# Side-chain replacements in a minibinder for PilT

The target is the twitching motility protein PilT from Halobacteria.

Target sequence: MRVVFDANGLMTPSQHNVDVFDEAERLIGGYDAVVPDAVVRELKALADKGDKDAAVGLRFAEERCEVVDTEPTHGDDAVVETAEATEGDSAVVTNDAKLKDRLLERNVPVLYLRQKNRLEAEYP

Starting binder sequence: ESDEERFIRLFRNLFETPDRERFEEHLEEFGEFLEEHEELFDRLEDELAEEFGDFLVDFVLDQLFRRRGRRFRRRFRRFRRRRRRRR

Modelled complex:
């Protein structure tokens, strides 16, 4: 099973002191962590502007995830493409309500921050 | 700059750059500093966790363990075990 992270998902540990990687394992078991290259570029752009949460998220992308190439340049579109292009089951870590709705419509489970202290799973 | 102030600054520096090579350089500098001031981690661990969160402290410790030698891992194993129990 793969778990796809978007930018705000990777920024969650710095923003809220939540280990999103352990939380994902708690919710869905063993998985391969992936991040689209568009999301990495988004994190880098934010970090270049001084966003410390993004700099942290970039380190997590580099150290805990496999970076995958995507056609879309926008992070949300890249996440959807990655989740749908993966053979087998995928889930996505995101705190973006619009992206979450979009993923659920496409039968992709979503892991999201609840009560500022844990991830929760929502299934299609 | 005091040793306590430098300890906190070196930790903060780990996350102030998007550049991976600079991250590695800062991680090496922080690791060297810890080897010279092991007692500071005992005193300041909670302050790091208060400012940056337990997950970031654990992440940095894991990164140091992956990169540094057996002496560092032997000396700092108790900190990693203590933090794991706090989860």
């Amino acid at each position: 099973m793969r778990v796809v992270f978007d930018a705000n998902g990777l920024m969650t540990p710095s923003q809220h002191n939540v280990d999103v990687f352990d939380e994902a394992e708690r919710l869905i078991g063993g998985y391969d962590a992936v991040v689209p290259d568009a999301v990495v570029r988004e994190l880098k752009a934010l970090a270049d502007k001084g966003d410390k949460d993004a700099a942290v998220g970039l380190r997590f992308a580099e150290e805990r995830c496999e970076v995958v190439d995507t056609e879309p340049t926008h992070g949300d579109d890249a996440v959807v493409e990655t989740a749908e292009a993966t053979e087998g089951d995928s889930a996505v870590v995101t705190n973006d309500a619009k992206l979450k709705d979009r993923l659920l419509e496409r039968n992709v489970p979503v892991l999201y921050l609840r009560q500022k202290n844990r991830l929760e799973a929502e299934y299609p | 700059e005091s040793d306590e102030e430098r300890f906190i600054r070196l930790f903060r520096n780990l996350f102030e750059t998007p550049d991976r090579e600079r991250f590695e350089e800062h991680l090496e500098e922080f690791g060297e500093f810890l080897e010279e001031h092991e007692e500071l981690f005992d005193r300041l661990e909670d302050e790091l966790a208060e400012e940056f969160g337990d997950f970031l402290v654990d992440f940095v410790l894991d990164q140091l363990f992956r990169r540094r030698g057996r002496r560092f891992r032997r000396r700092f194993r108790r900190f990693r075990r203590r933090r794991r129990r706090r989860r």

All structures and binding changes here are computed predictions, and none has been confirmed by measurement.

## Round 1: phenylalanine 59 to leucine

In the starting design, the first running best, binder Phe59 lies against target Arg59, Phe60 and Glu63. Replacing it with leucine makes predicted binding much weaker. No reliable bound arrangement emerges, which suggests that this patch needs the ring's broad, flat face.

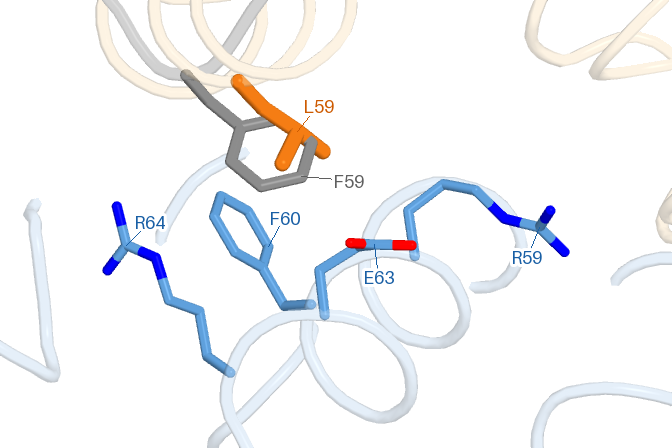
Phenylalanine 59 (gray) to leucine (orange), with target Arg59, Phe60, Glu63 and Arg64 in blue. In every panel, a dashed line is a polar contact in that particular model; the discussion ignores those that don't recur across predictions.

## Round 2: arginine 66 to phenylalanine

Binder Arg66 only grazes target Glu63. With phenylalanine here, predicted binding moves neither up nor down, and the replacement is set aside. The ring finds no lasting partner, and binder Thr17 loses its backbone hydrogen bond to target Arg59. Position 66 seems peripheral.

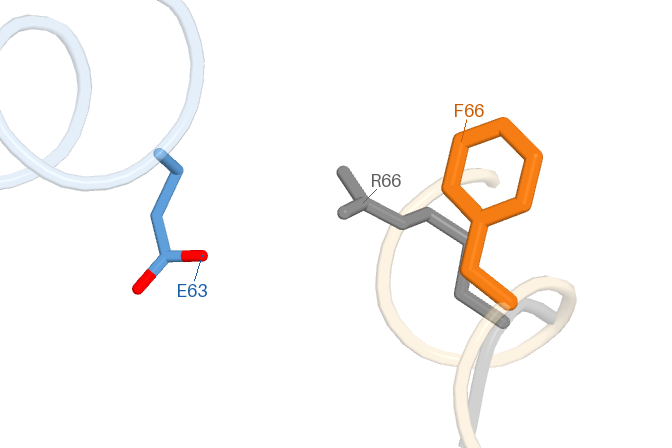
Arginine 66 to phenylalanine, with target Glu63.

## Round 3: leucine 56 to phenylalanine

Binder Leu56 rests on target Val56 and Phe60. Phenylalanine probably leaves the binder holding the target far less tightly, according to the prediction. The complex cannot be modelled with confidence. Although the site is hydrophobic, it may lack room for a rigid ring.

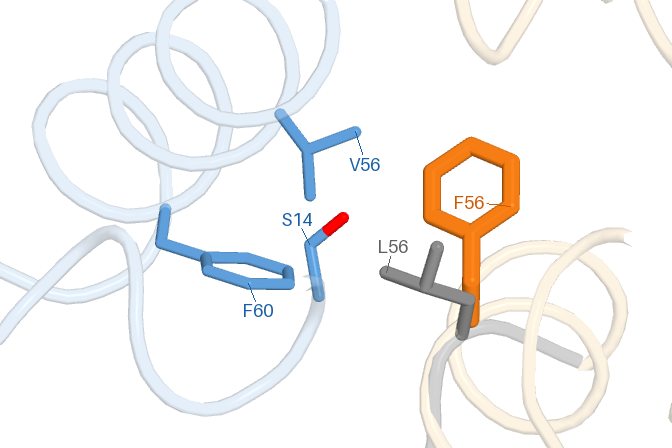
Leucine 56 to phenylalanine, with target Ser14, Val56 and Phe60.

## Round 4: phenylalanine 23 to glutamate

Consider glutamate in place of binder Phe23, which leans on target Arg59. Relative to the running best, predicted affinity is sharply lowered. The binder's placement becomes uncertain. Glutamate could in principle pair with arginine, but an aromatic face, suited to both its charged tip and its hydrocarbon stem, seems more valuable here.

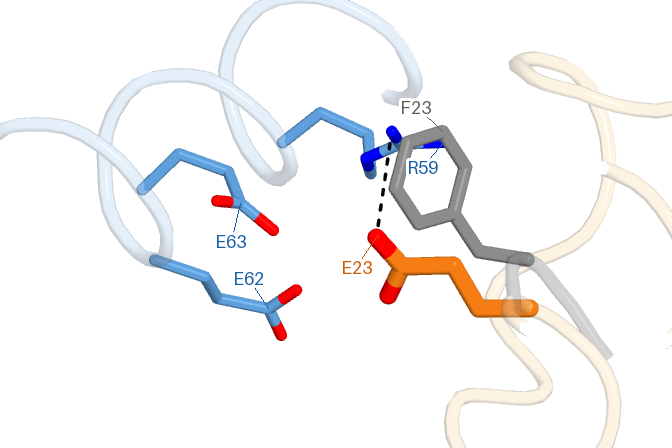
Phenylalanine 23 to glutamate, with target Arg59, Glu62 and Glu63.

## Round 5: proline 18 to methionine

Binder Pro18 sits in a loop, its backbone hydrogen-bonded to target Arg59. With methionine, the modelled binder appears to bind less tightly. No dependable docking is found. Proline restricts backbone motion and may hold the loop ready for that bond.

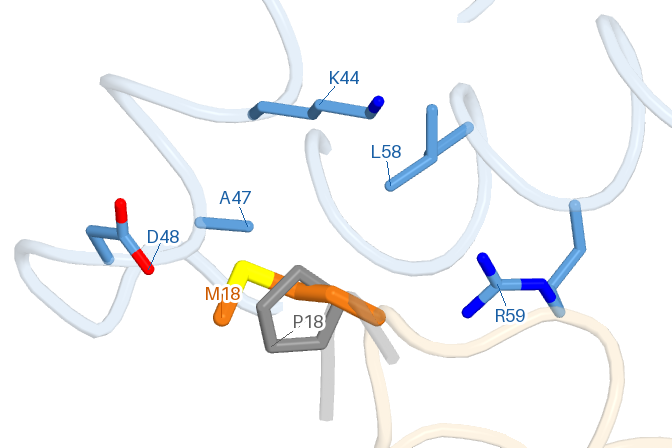
Proline 18 to methionine, with target Lys44, Ala47, Asp48, Leu58 and Arg59.

## Round 6: phenylalanine 55 to asparagine

Binder Phe55 touches target Pro13, Asp19, Phe21 and Phe60, and its backbone hydrogen-bonds to Asn17. The asparagine variant is predicted to bind about as tightly as the running best and is not adopted. It keeps the backbone bond and touches only target Asn17 and Asp19. The ring's hydrophobic contacts apparently bring little net benefit.

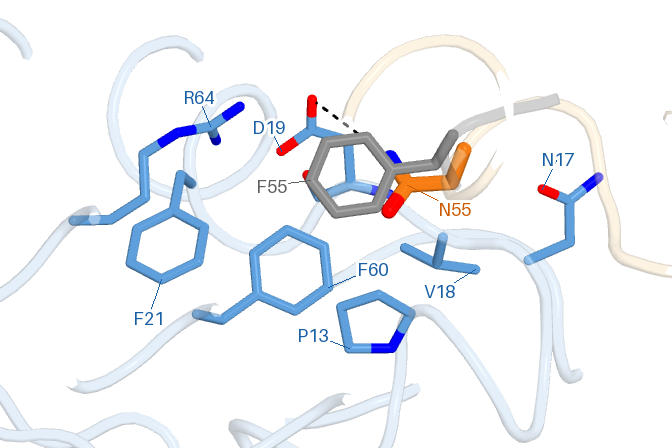
Phenylalanine 55 to asparagine, with target residues including Pro13, Asn17, Asp19, Phe21 and Phe60.

## Round 7: threonine 17 to serine

Binder Thr17, in the loop, hydrogen-bonds to target Arg59 through its backbone. Serine makes predicted binding essentially no different, so threonine stays. The bond persists, as expected for a contact that does not use the side chain.

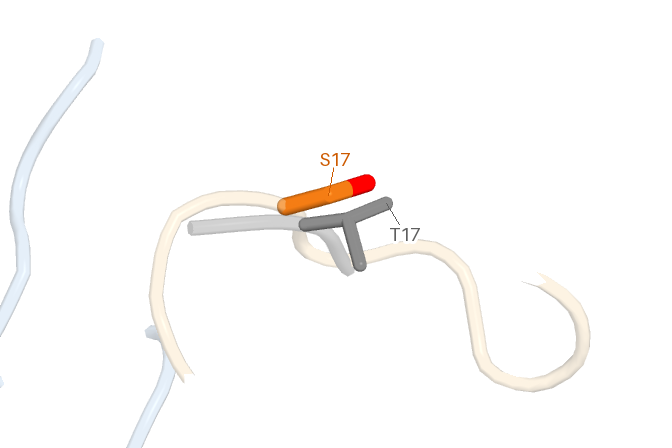
Threonine 17 to serine, with no target residue near enough to draw.

## Round 8: phenylalanine 55 to alanine

Alanine now replaces binder Phe55, the ring beside target Pro13, Asp19, Phe21 and Phe60. Predicted binding moves sharply upward, and this design becomes the running best.

Ala55 touches target Pro13, Asn17 and Asp19 and retains the backbone bond to Asn17. Binder Leu56 gains contact with target Pro13 and Ser14, while binder Glu16 loses its salt bridge to target Lys52. A methyl group may let the helix settle more comfortably. Asparagine, being larger, polar and less suited to helices, may forfeit that advantage.

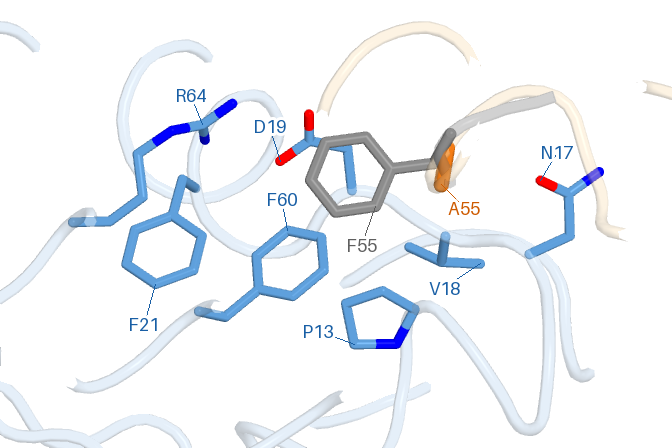
Phenylalanine 55 to alanine, with target residues including Pro13, Asn17, Asp19, Phe21 and Phe60.

## Round 9: leucine 56 to threonine

Binder Leu56 now meets target Pro13, Ser14 and Val56. Threonine probably leaves the binder holding the target far more tightly, by the prediction, and it joins Ala55 in the running best.

Thr56 touches only target Val56, and binder Ala55 lets go of target Pro13 and Asn17. In exchange, binder Phe15 reaches target Ala55, and binder Pro18 reaches target Lys44 and Asp48. The shorter side chain may let the binder shift toward those helical surfaces, consistent with the poor predicted fit of phenylalanine here.

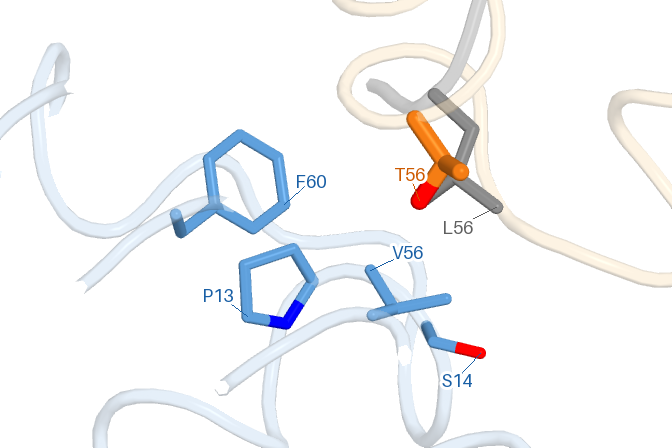
Leucine 56 to threonine, with target Pro13, Ser14, Val56 and Phe60.

## Round 10: arginine 83 to tryptophan

Consider tryptophan for Arg83, which lies in the binder's last helix and has no persistent target contact. Predicted affinity is greatly lowered relative to the running best.

Tryptophan finds no partner either, so local contacts do not explain the result. Elsewhere, binder Glu51 and Phe52 release target Lys52, and binder Asp54 loses a hydrogen bond to target Asn17. Binder Ala55 regains its backbone bond to that asparagine, and binder Arg84 pairs with target Asp22. The effect may be an indirect change in seating.

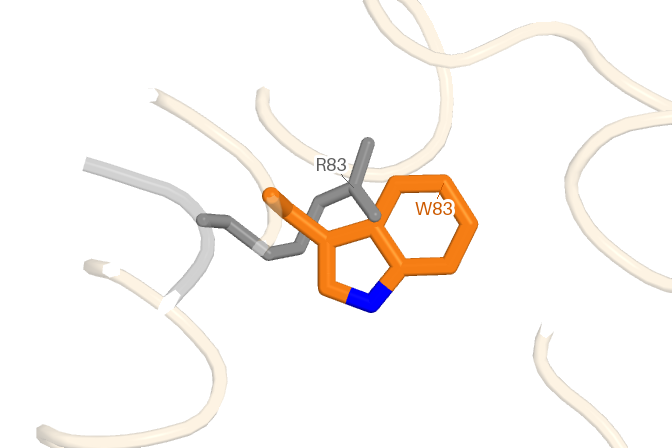
Arginine 83 to tryptophan, with no target residue near enough to draw.

## Round 11: proline 18 to alanine

Binder Pro18 now nestles against target Lys44, Ala47 and Asp48, besides its backbone bond to Arg59. With alanine, the modelled binder appears to bind less tightly. The bond survives, but of the other three partners only Lys44 remains. Since methionine also fares worse, proline's shape and stiffness probably matter more than size alone.

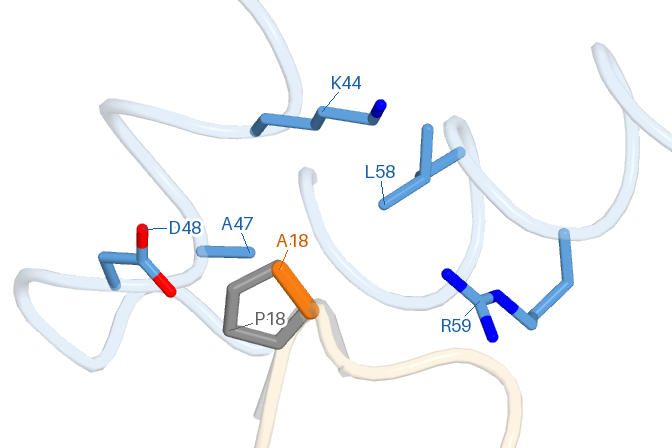
Proline 18 to alanine, with target Lys44, Ala47, Asp48, Leu58 and Arg59.

## Round 12: phenylalanine 52 to glutamate

Binder Phe52 lies along target Lys52. In the prediction, the glutamate variant may well bind less tightly than the running best.

Glu52 forms a salt bridge with the lysine, but binder Glu51 loses its backbone bond there. Binder Ala55 returns to target Pro13 and Asn17, binder Asp54 loosens from that asparagine, and binder Arg20 approaches the like-charged target Arg59. The new charge pair apparently cannot repay the lost ring and these shifts.

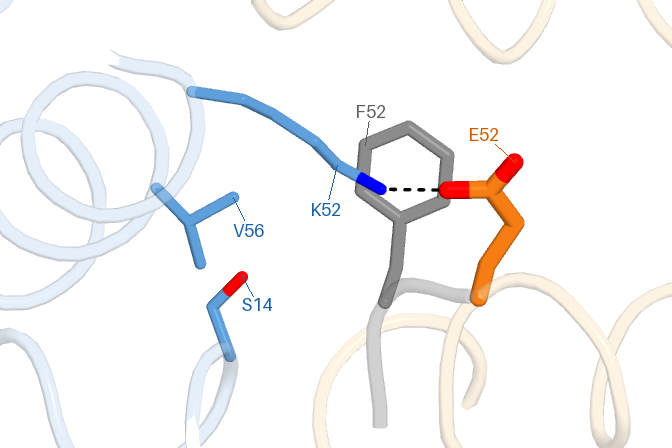
Phenylalanine 52 to glutamate, with target Ser14, Lys52 and Val56.

## Round 13: arginine 20 to lysine

Binder Arg20 forms salt bridges with target Glu62 and Glu63. Lysine makes predicted binding little different and is not carried forward. It pairs with Glu63 alone, so one bridge may suffice at this acidic patch.

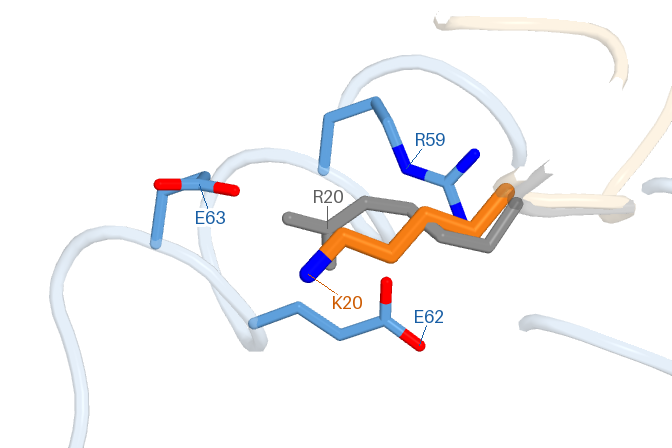
Arginine 20 to lysine, with target Arg59, Glu62 and Glu63.

## Round 14: aspartate 54 to proline

Binder Asp54 rests against target Asn17 and hydrogen-bonds to it through both backbone and side chain. With proline, predicted binding moves downward. Pro54 still touches the asparagine, but both bonds vanish, as does the salt bridge from binder Arg87 to target Asp22. Proline has neither a backbone amide hydrogen nor a polar side chain, which likely accounts for the decline.

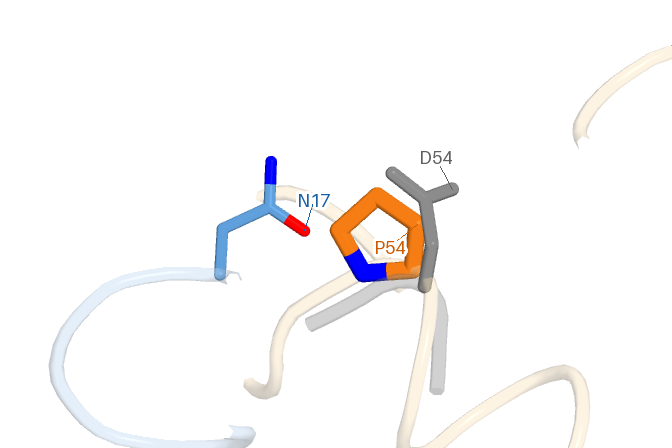
Aspartate 54 to proline, with target Asn17.

## Round 15: arginine 66 to histidine

In the running best, binder Arg66 makes a salt bridge with target Glu63. Histidine probably leaves predicted binding about as tight, and arginine is retained. His66 has no stable target contact. The bridge may be redundant, since binder Arg20 and Arg67 also pair with that glutamate.

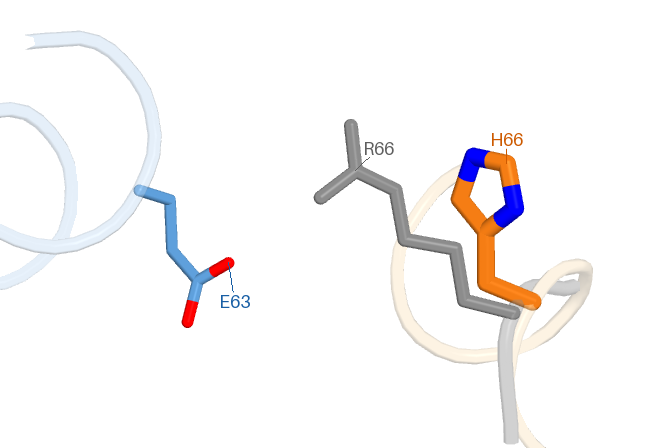
Arginine 66 to histidine, with target Glu63.

## Round 16: phenylalanine 52 to serine

Consider serine for binder Phe52, the ring against target Lys52. Relative to the running best, predicted affinity is steeply lowered.

Ser52 merely brushes target Pro13 and Ser14. Binder Asp19 gains a backbone bond to target Arg59, and binder Ala55 touches target Pro13 again. Serine offers the lysine neither a broad surface nor an opposite charge, which may explain why it fares worse than glutamate.

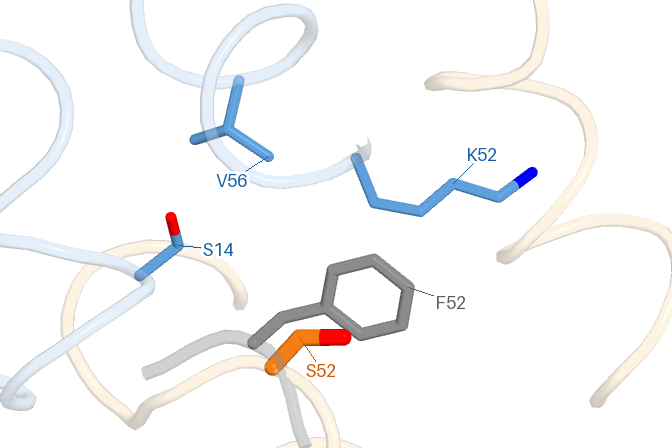
Phenylalanine 52 to serine, with target Ser14, Lys52 and Val56.

## What the target wants from a binder

The best design overall is that of round 9, with Ala55 and Thr56. It has a confidently modelled interface and is predicted to bind far more tightly than the starting design.

Final binder sequence: ESDEERFIRLFRNLFETPDRERFEEHLEEFGEFLEEHEELFDRLEDELAEEFGDATVDFVLDQLFRRRGRRFRRRFRRFRRRRRRRR

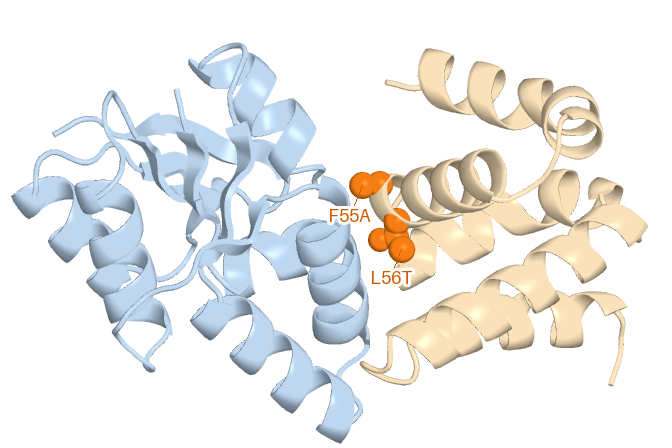
The final complex, with the target pale blue, the binder pale orange and the changed side chains as orange spheres.

The predictions favor aromatic rings at binder positions 23 and 59, against target Arg59 and, for position 59, Phe60 and Glu63 as well. They favor another ring at binder position 52, against target Lys52. Binder Phe15 also covers target Ala55, Val56 and Arg59, though it was never varied.

Elsewhere they favor compact side chains: alanine at binder position 55 beside target Asp19, and threonine at 56 against target Val56. Proline suits binder loop position 18, next to target Lys44, Ala47 and Asp48, and aspartate at binder position 54 supplies hydrogen bonds to target Asn17. Positive binder residues complement target Glu62 and Glu63, although the individual bridges removed at positions 20 and 66 appear dispensable.

On the binder, the predictions argue against bulk at 55 and 56, proline at 54, losing proline at 18, tryptophan at 83, and trading a ring for glutamate merely because a positive target residue lies opposite.